# Side chains at the interface of a minibinder and a C2 domain

The surface that this binder covers is made of a short helix rich in acidic residues, neighbouring strands that mix hydrophobic, aromatic and basic side chains, and part of a C-terminal tail. It belongs to a C2 domain-containing protein from Phaseoleae, and the binder is a helical miniprotein of 93 residues. However plausible they seem, the structures and binding effects described here are computed, not measured.

Target sequence: MAIAFMEVQLLKAKGLHNSDIIGEMDPYVLIQYKDQEQRSSVAIGQGINPVWNEKFIFKVEYPLSNHQHKIIIKIMDQDLYTDEFVGESIIHVGDLLAQGVDDGEAKLQTLKYRVVRANKSYCGEIDVGVTFTLQVEDDYEEREHYLPQISKDIGYRKK

Starting binder sequence: QRPLTSREIRREFRQIMVALRPQQFQYFEAAQLNGGQFSEEDRARLRELRRQQNEYWRRYFPGEELPEEFQDFFPPDDDDDDEELLAYFRRAQ

A model of the two together, with the target as the first chain:
Amino acid sequence: MAIAFMEVQLLKAKGLHNSDIIGEMDPYVLIQYKDQEQRSSVAIGQGINPVWNEKFIFKVEYPLSNHQHKIIIKIMDQDLYTDEFVGESIIHVGDLLAQGVDDGEAKLQTLKYRVVRANKSYCGEIDVGVTFTLQVEDDYEEREHYLPQISKDIGYRKK
Amino acid sequence: QRPLTSREIRREFRQIMVALRPQQFQYFEAAQLNGGQFSEEDRARLRELRRQQNEYWRRYFPGEELPEEFQDFFPPDDDDDDEELLAYFRRAQ
């Protein structure tokens, strides 16, 4: 088993459900991949349209297991007593990781993912990008990462 | 601008198909939360994604059958069969 790296780029969310009666939410994000979890900064006072612009590195073992490969994005609201769950998104990355192992790298451009509340309704969206690299032990070449040829209207709705 | 080699064409096409996967799976996740049923809106979005896949297929492989290595990226083209779509995604995940 060898180790590669997956970078999750957490940009922003928009139109989240506000469970607070008074004031703006203080959202943060827990990002989970397999047994790994990382936490974003708290977007203090940013309410239902928070911006993080943060990157998170996860270890990926290869050859890839047959188990599902998902990134779970959990949005929380930091409160004085108990933090509250706002919603989550699930990103399936099995094909991306398989391509990355074969090619040495792979990338998903930033996409908008629906946010699902605890009551299973949709409310809001979150912008996430994903990059995978096999970490080459020699020097780092001046190699550009793959640049997708996909127009922004492919893979999601226009609106 | 130089023409792409056959190897570069296949790699570029695969990158496009892989980039569409998270959106396809979003509609699968929605259907699982909705008792195994795809909403009318999500079916329309899957149809649009399929149309885009077909456009890329014909552009990258003009006059050719879809190469076998890419066939699994194409969900069934039956808009009214939720069970077939669910089975496809269960196999693909």
């Amino acid at each position: 088993m060898a180790i590669a790296f997956m970078e999750v780029q957490l940009l922003k969310a928009k139109g989240l459900h506000n469970s607070d009666i008074i004031g703006e939410m203080d959202p943060y994000v827990l990002i989970q991949y397999k047994d790994q979890e990382q936490r974003s900064s708290v977007a203090i006072g940013q309410g239902i349209n928070p911006v993080w612009n943060e990157k998170f590195i996860f270890k990926v073992e290869y050859p890839l297991s047959n188990h599902q490969h998902k990134i779970i994005i959990k949005i929380m609201d930091q409160d004085l007593y108990t933090d509250e769950f706002v919603g989550e998104s699930i990103i399936h990355v099995g094909d991306l990781l398989a391509q990355g192992v074969d090619d040495g790298e792979a990338k998903l451009q930033t996409l908008k993912y629906r946010v699902v509340r605890a009551n299973k309704s949709y409310c809001g969206e979150i912008d996430v990008g994903v990059t995978f690299t096999l970490q080459v032990e020699d020097d780092y070449e001046e190699r550009e990462h793959y640049l997708p040829q996909i127009s922004k209207d492919i893979g999601y709705r226009k609106k | 601008q130089r023409p792409l080699t056959s190897r570069e064409i296949r790699r570029e096409f695969r990158q496009i198909m892989v980039a569409l996967r998270p959106q396809q799976f979003q509609y699968f996740e929605a259907a699982q939360l909705n008792g195994g049923q795809f909403s009318e809106e999500d079916r329309a979005r899957l149809r649009e994604l399929r149309r885009q896949q077909n456009e890329y297929w014909r552009r990258y492989f003009p006059g050719e059958e879809l190469p076998e290595e890419f066939q699994d990226f194409f969900p069934p083209d039956d808009d009214d069969d939720d069970e077939e779509l669910l089975a496809y995604f269960r196999r693909a995940q």

Each round makes an edit to the working design, meaning the best design so far, and is judged against it.

## The target's helix and tail

What happens with Phe73→Asp, in the binder's third helix?

Predicted binding is greatly reduced, and Phe73 stays. Its ring rests against the target's Asp95, whereas the aspartate finds no stable partner. The binder shifts, its Arg14 reaching the target's Gln99 and Asp102 while its Pro22 leaves the target's Tyr113. Losing the ring and bringing a negative charge near Asp95 probably both contribute.

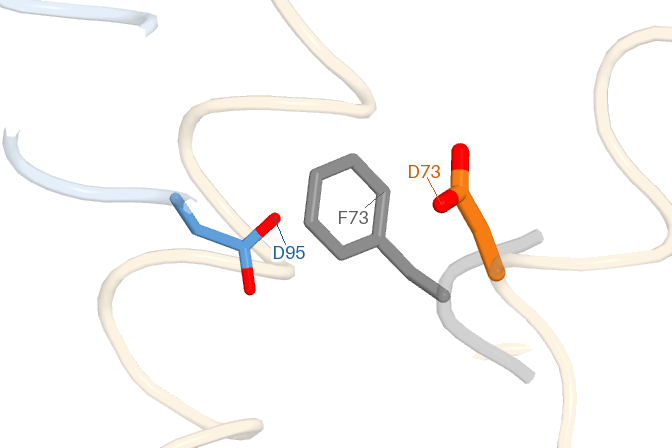
Phe73→Asp beside the target's Asp95, with the old side chain in gray, the new one in orange and the target in blue. These views use one predicted model apiece and draw its polar contacts as dashes; some don't hold up in repeat predictions, and the text doesn't count them.

How does Gln52→Ser, in the second helix, compare?

This edit reduces predicted binding and is dropped. Glutamine lies against Ile154 in the target's tail; with serine, that contact disappears and the binder moves. Serine is probably too short to span the gap, a reminder that polar side chains also pack through their carbon atoms.

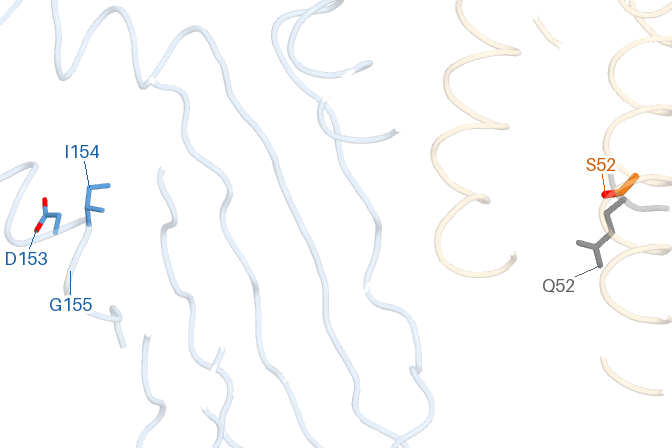
Gln52→Ser with the target's Asp153, Ile154 and Gly155.

What follows from Arg21→His, in the first helix?

Predicted binding is sharply reduced, so arginine is kept. Arg21 lies against the target's Asp95 and forms a salt bridge with it. The histidine variant cannot be placed reliably on the target, leaving its contacts unknown. Being shorter and mostly uncharged at neutral pH, histidine is presumably a poor partner for the carboxylate.

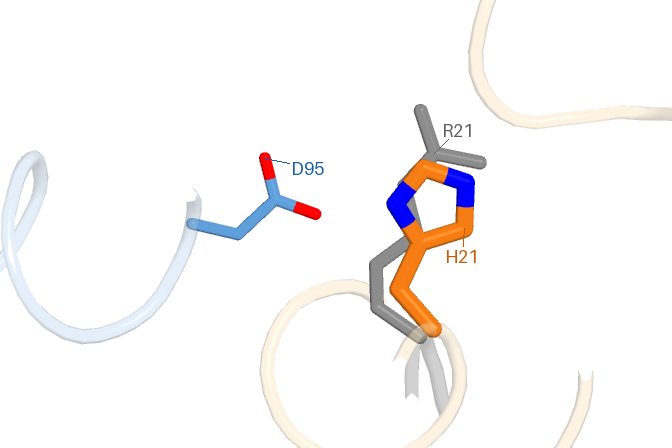
Arg21→His with the target's Asp95.

Earlier in the same helix, what does Arg11→Pro do?

It reduces predicted binding and is not retained. Arginine makes a salt bridge with the target's Asp103, while proline has no lasting contact. Elsewhere, the binder's Arg14 pairs with the target's Asp102 and its Glu29 meets the target's Ile90, apparently without making up the loss. Proline lacks a backbone amide hydrogen and may also disturb the helix.

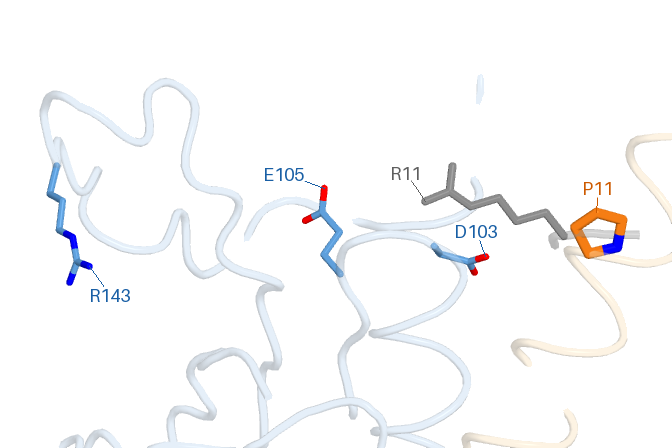
Arg11→Pro with the target's Asp103, Glu105 and Arg143.

## Along the binder's first helix

What is the effect of Ala30→Gly, toward the end of this helix?

Predicted binding is improved, and Gly30 joins the working design. Alanine's methyl group sits against the target's Tyr122; glycine only grazes that residue, and the binder settles differently. Removing the methyl may allow a better overall fit, although the contacts alone do not explain the gain, and glycine usually costs a helix some stability.

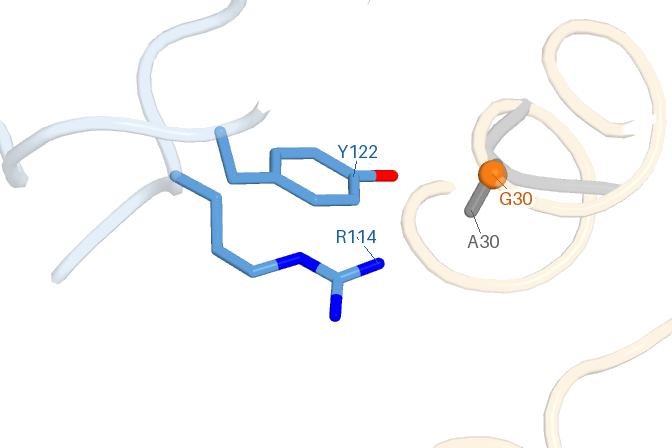
Ala30→Gly with the target's Arg114 and Tyr122.

How does the design fare with Val18→Thr, in the middle of the helix?

The result is reduced predicted binding, so valine remains. Both side chains nestle against the target's Asp95, Leu96 and Gln99, and threonine adds a hydrogen bond to Gln99 as the binder shifts. The two are similar in shape, but a hydroxyl must give up water to sit near Leu96, a cost that the new bond may not repay.

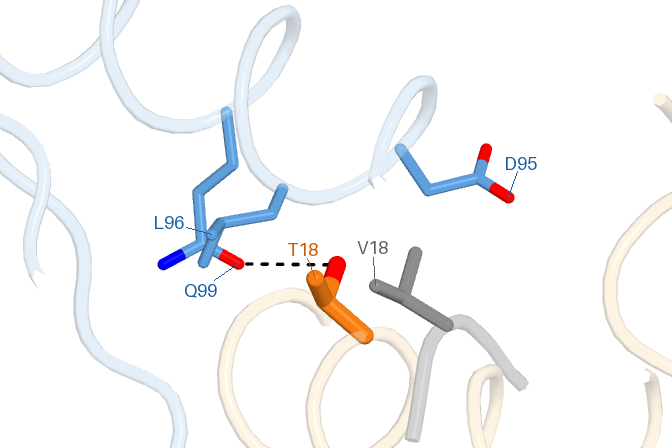
Val18→Thr with the target's Asp95, Leu96 and Gln99.

Two turns along, what comes of Phe25→His?

Predicted binding is reduced by a wide margin, and the edit is discarded. Phenylalanine leans on the target's His92, while the variant yields no trustworthy bound arrangement. A smaller, more polar ring may be unable to replace the broad hydrophobic face of phenylalanine.

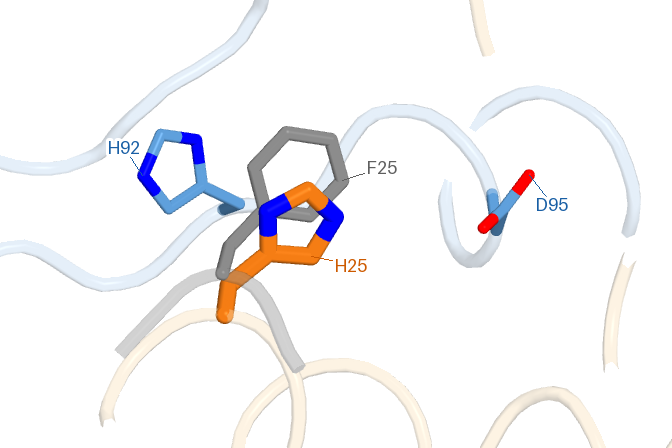
Phe25→His with the target's His92 and Asp95.

Back at position 18, what does Val18→Asn bring?

It greatly reduces predicted binding, and valine again stays. Valine fits against Asp95, Leu96 and Gln99 of the target's helix, but with asparagine the binder's placement is too uncertain to interpret. Together with the threonine round, this suggests that the site prefers a compact nonpolar group; asparagine departs from valine in both polarity and shape.

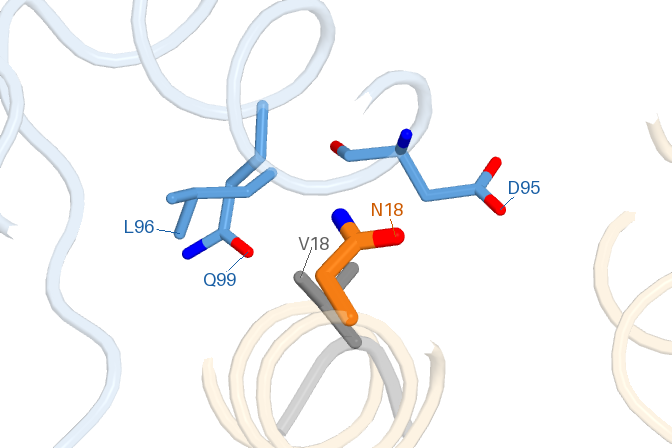
Val18→Asn, with the variant laid onto the earlier design's pose beside the target's Asp95, Leu96 and Gln99.

## The binder's second helix and the target's strands

What happens when the second helix receives Tyr60→Gln?

Predicted binding is strongly reduced, so Tyr60 is kept. Neither side chain holds a contact with the target in this round, so direct contacts do not explain the result. The binder's Phe73 does lose touch with the target's Asp95, which hints that tyrosine helps hold other parts of the binder in position.

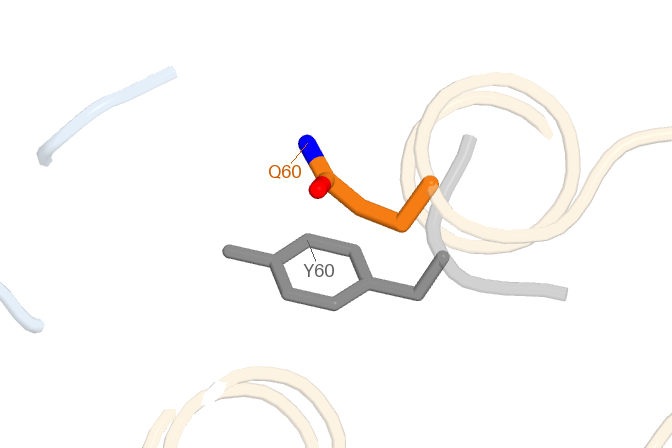
Tyr60→Gln, with the old binder laid onto the new pose and no target residue near enough to draw.

How does Glu29→Asp, in the first helix, turn out?

Predicted binding is essentially unchanged, and the working design keeps glutamate. Glu29 touches the target's Ile90 and hydrogen-bonds to its His92. Aspartate preserves that bond and rests against His92 in place of Ile90. Either length seems adequate to bring a carboxylate to the histidine.

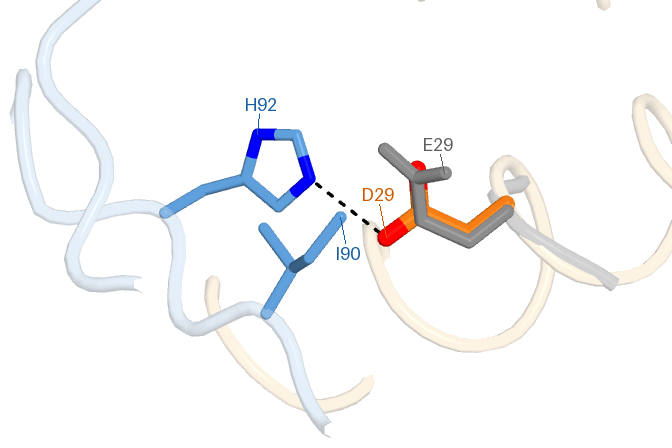
Glu29→Asp with the target's Ile90 and His92.

Two residues earlier, what is the result of Tyr27→Ile?

With isoleucine, predicted binding is reduced, and the edit is left behind. Tyrosine lies along the target's Arg114, a contact that isoleucine does not maintain. The binder's Gln26 also loses its hydrogen bond to the Arg114 backbone, though the binder's Arg2 gains a backbone hydrogen bond with the like-charged Arg157 of the target. A flat aromatic ring probably suits Arg114 better than a short, branched chain does.

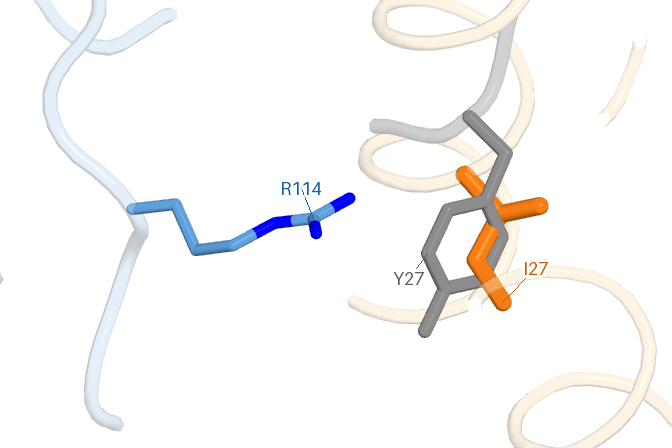
Tyr27→Ile with the target's Arg114.

What does Ala19→Tyr do in the middle of the first helix?

Predicted binding is heavily reduced, and tyrosine is not adopted. Alanine only brushes the target's Leu108 and Leu111, while tyrosine presses against its Gln109 and Leu111. The binder's Arg14 gains contact with the target's Ala98, but its Pro22, Gln26 and Phe73 lose their packing on the target's Tyr113, Arg114 and Asp95, respectively. The rigid ring may act as a wedge that loosens the rest of the interface.

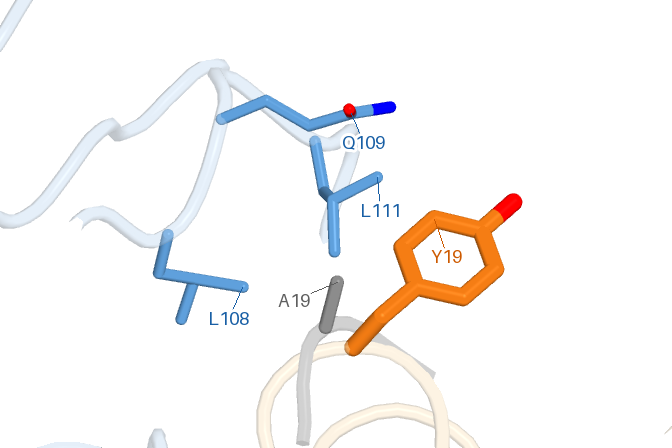
Ala19→Tyr with the target's Leu108, Gln109 and Leu111.

In the second helix, how does Arg59→Met fare?

It leaves predicted binding about the same, and arginine stays. The binder shifts, but neither residue engages the target consistently. The positive charge here appears to matter little in this working design.

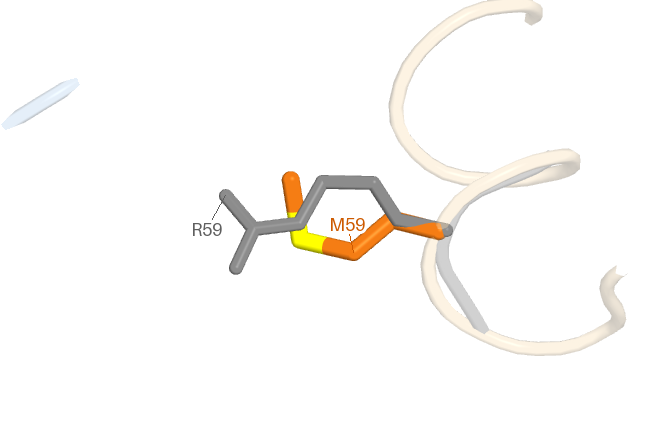
Arg59→Met, with the old binder laid onto the new pose and no target residue within drawing range.

## Around the target's Leu111, and the binder's fourth helix

Returning to position 19, what follows from Ala19→Gln?

This edit improves predicted binding and is carried forward alongside Gly30. Where alanine skims the target's Leu108 and Leu111, glutamine fits against its Leu108, Gln109 and Leu147 and hydrogen-bonds to the Gln109 backbone. The binder's Arg2 and Leu4 also form backbone hydrogen bonds with Arg157 and Gly155 in the target's tail. Given the tyrosine result, added size alone is an unlikely explanation; a slender, flexible chain with a polar tip seems to suit the space.

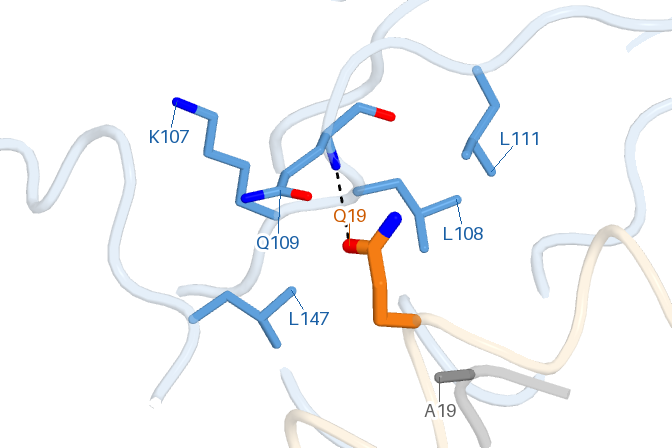
Ala19→Gln with the target's Lys107, Leu108, Gln109, Leu111 and Leu147.

What is the effect of Glu84→Ala, in the fourth helix?

Predicted binding is practically unchanged, so Glu84 remains. Neither residue has a persistent contact with the target, which probably explains the tolerance. The binder's Gln19 trades its packing against the target's Gln109 for a hydrogen bond to the backbone of the target's Lys107, with no evident net benefit.

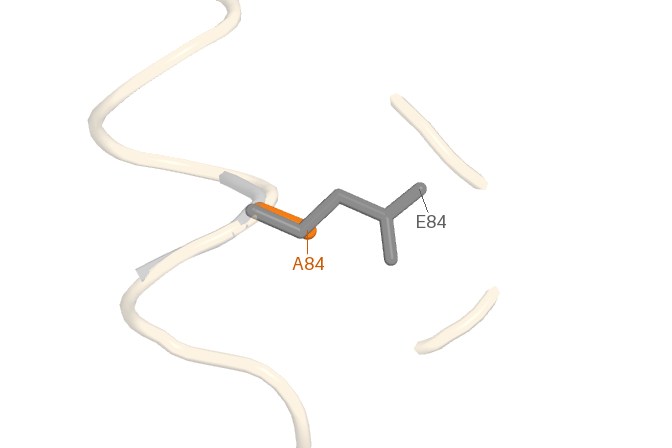
Glu84→Ala, with no target residue close enough to show.

How does Gln23→Glu, in the first helix, compare?

Predicted binding is greatly reduced, and glutamine is retained. Gln23 lightly touches the target's Leu111 and Lys112, whereas glutamate keeps no contact, even with the lysine. The binder moves, and its Arg2 and Leu4 lose their backbone hydrogen bonds to the target's tail. Because the two side chains are so alike in shape, the new charge or the loss of a hydrogen-bond donor is the likely cause.

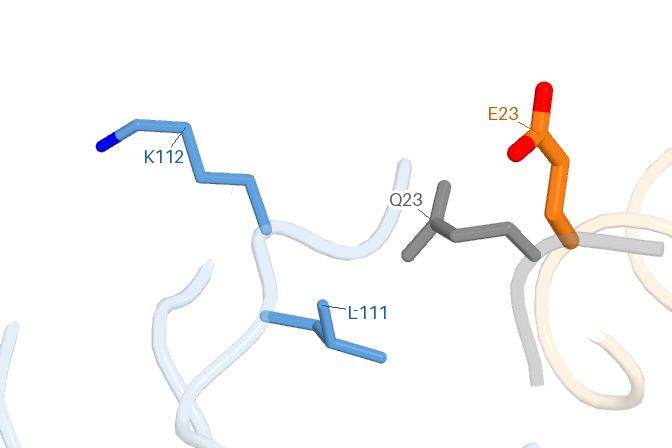
Gln23→Glu with the target's Leu111 and Lys112.

## The whole interface

The best design combines Ala30→Gly and Ala19→Gln, and its predicted binding is greatly improved over the start, with a confidently modelled interface.

Final binder sequence: QRPLTSREIRREFRQIMVQLRPQQFQYFEGAQLNGGQFSEEDRARLRELRRQQNEYWRRYFPGEELPEEFQDFFPPDDDDDDEELLAYFRRAQ

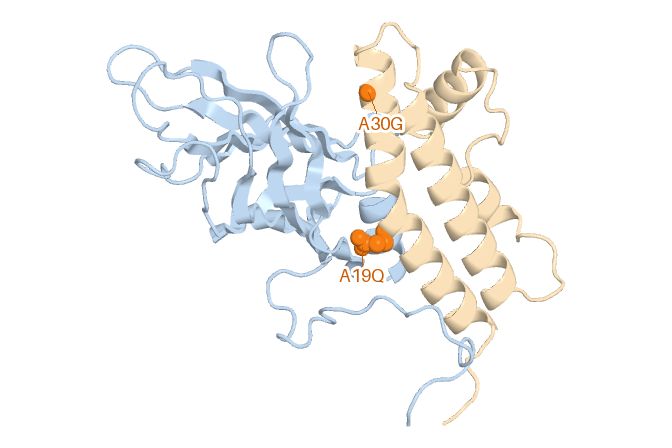
The final complex, with the target in pale blue, the binder in pale orange and the changes at Gln19 and Gly30 as orange spheres.

The predictions favor a binder whose first helix carries most of the interface. Facing the target's helix, they favor arginines at binder positions 11 and 21 to pair with Asp103 and Asp95, a compact nonpolar side chain at 18, and support from the ring of Phe73 in the third helix.

Facing the strands, they favor aromatic rings at binder positions 25 and 27, phenylalanine against the target's His92 and tyrosine against its Arg114. Position 29 accepts either acidic residue, position 30 does better with glycine than alanine, and position 19 benefits from a flexible amide that reaches the target's backbone. Binder residues Gln23, Gln52 and Tyr60 are worth keeping even where their direct contacts look sparse, and backbone pairing between the binder's N-terminus and the target's tail accompanies the best predicted binding.

The predictions argue against proline at binder position 11, polar groups at 18, a bulky ring at 19, histidine at 21 or 25, and negative charge at 23 or 73. An added contact appears to help only when its chemistry suits the site and the rest of the interface stays seated.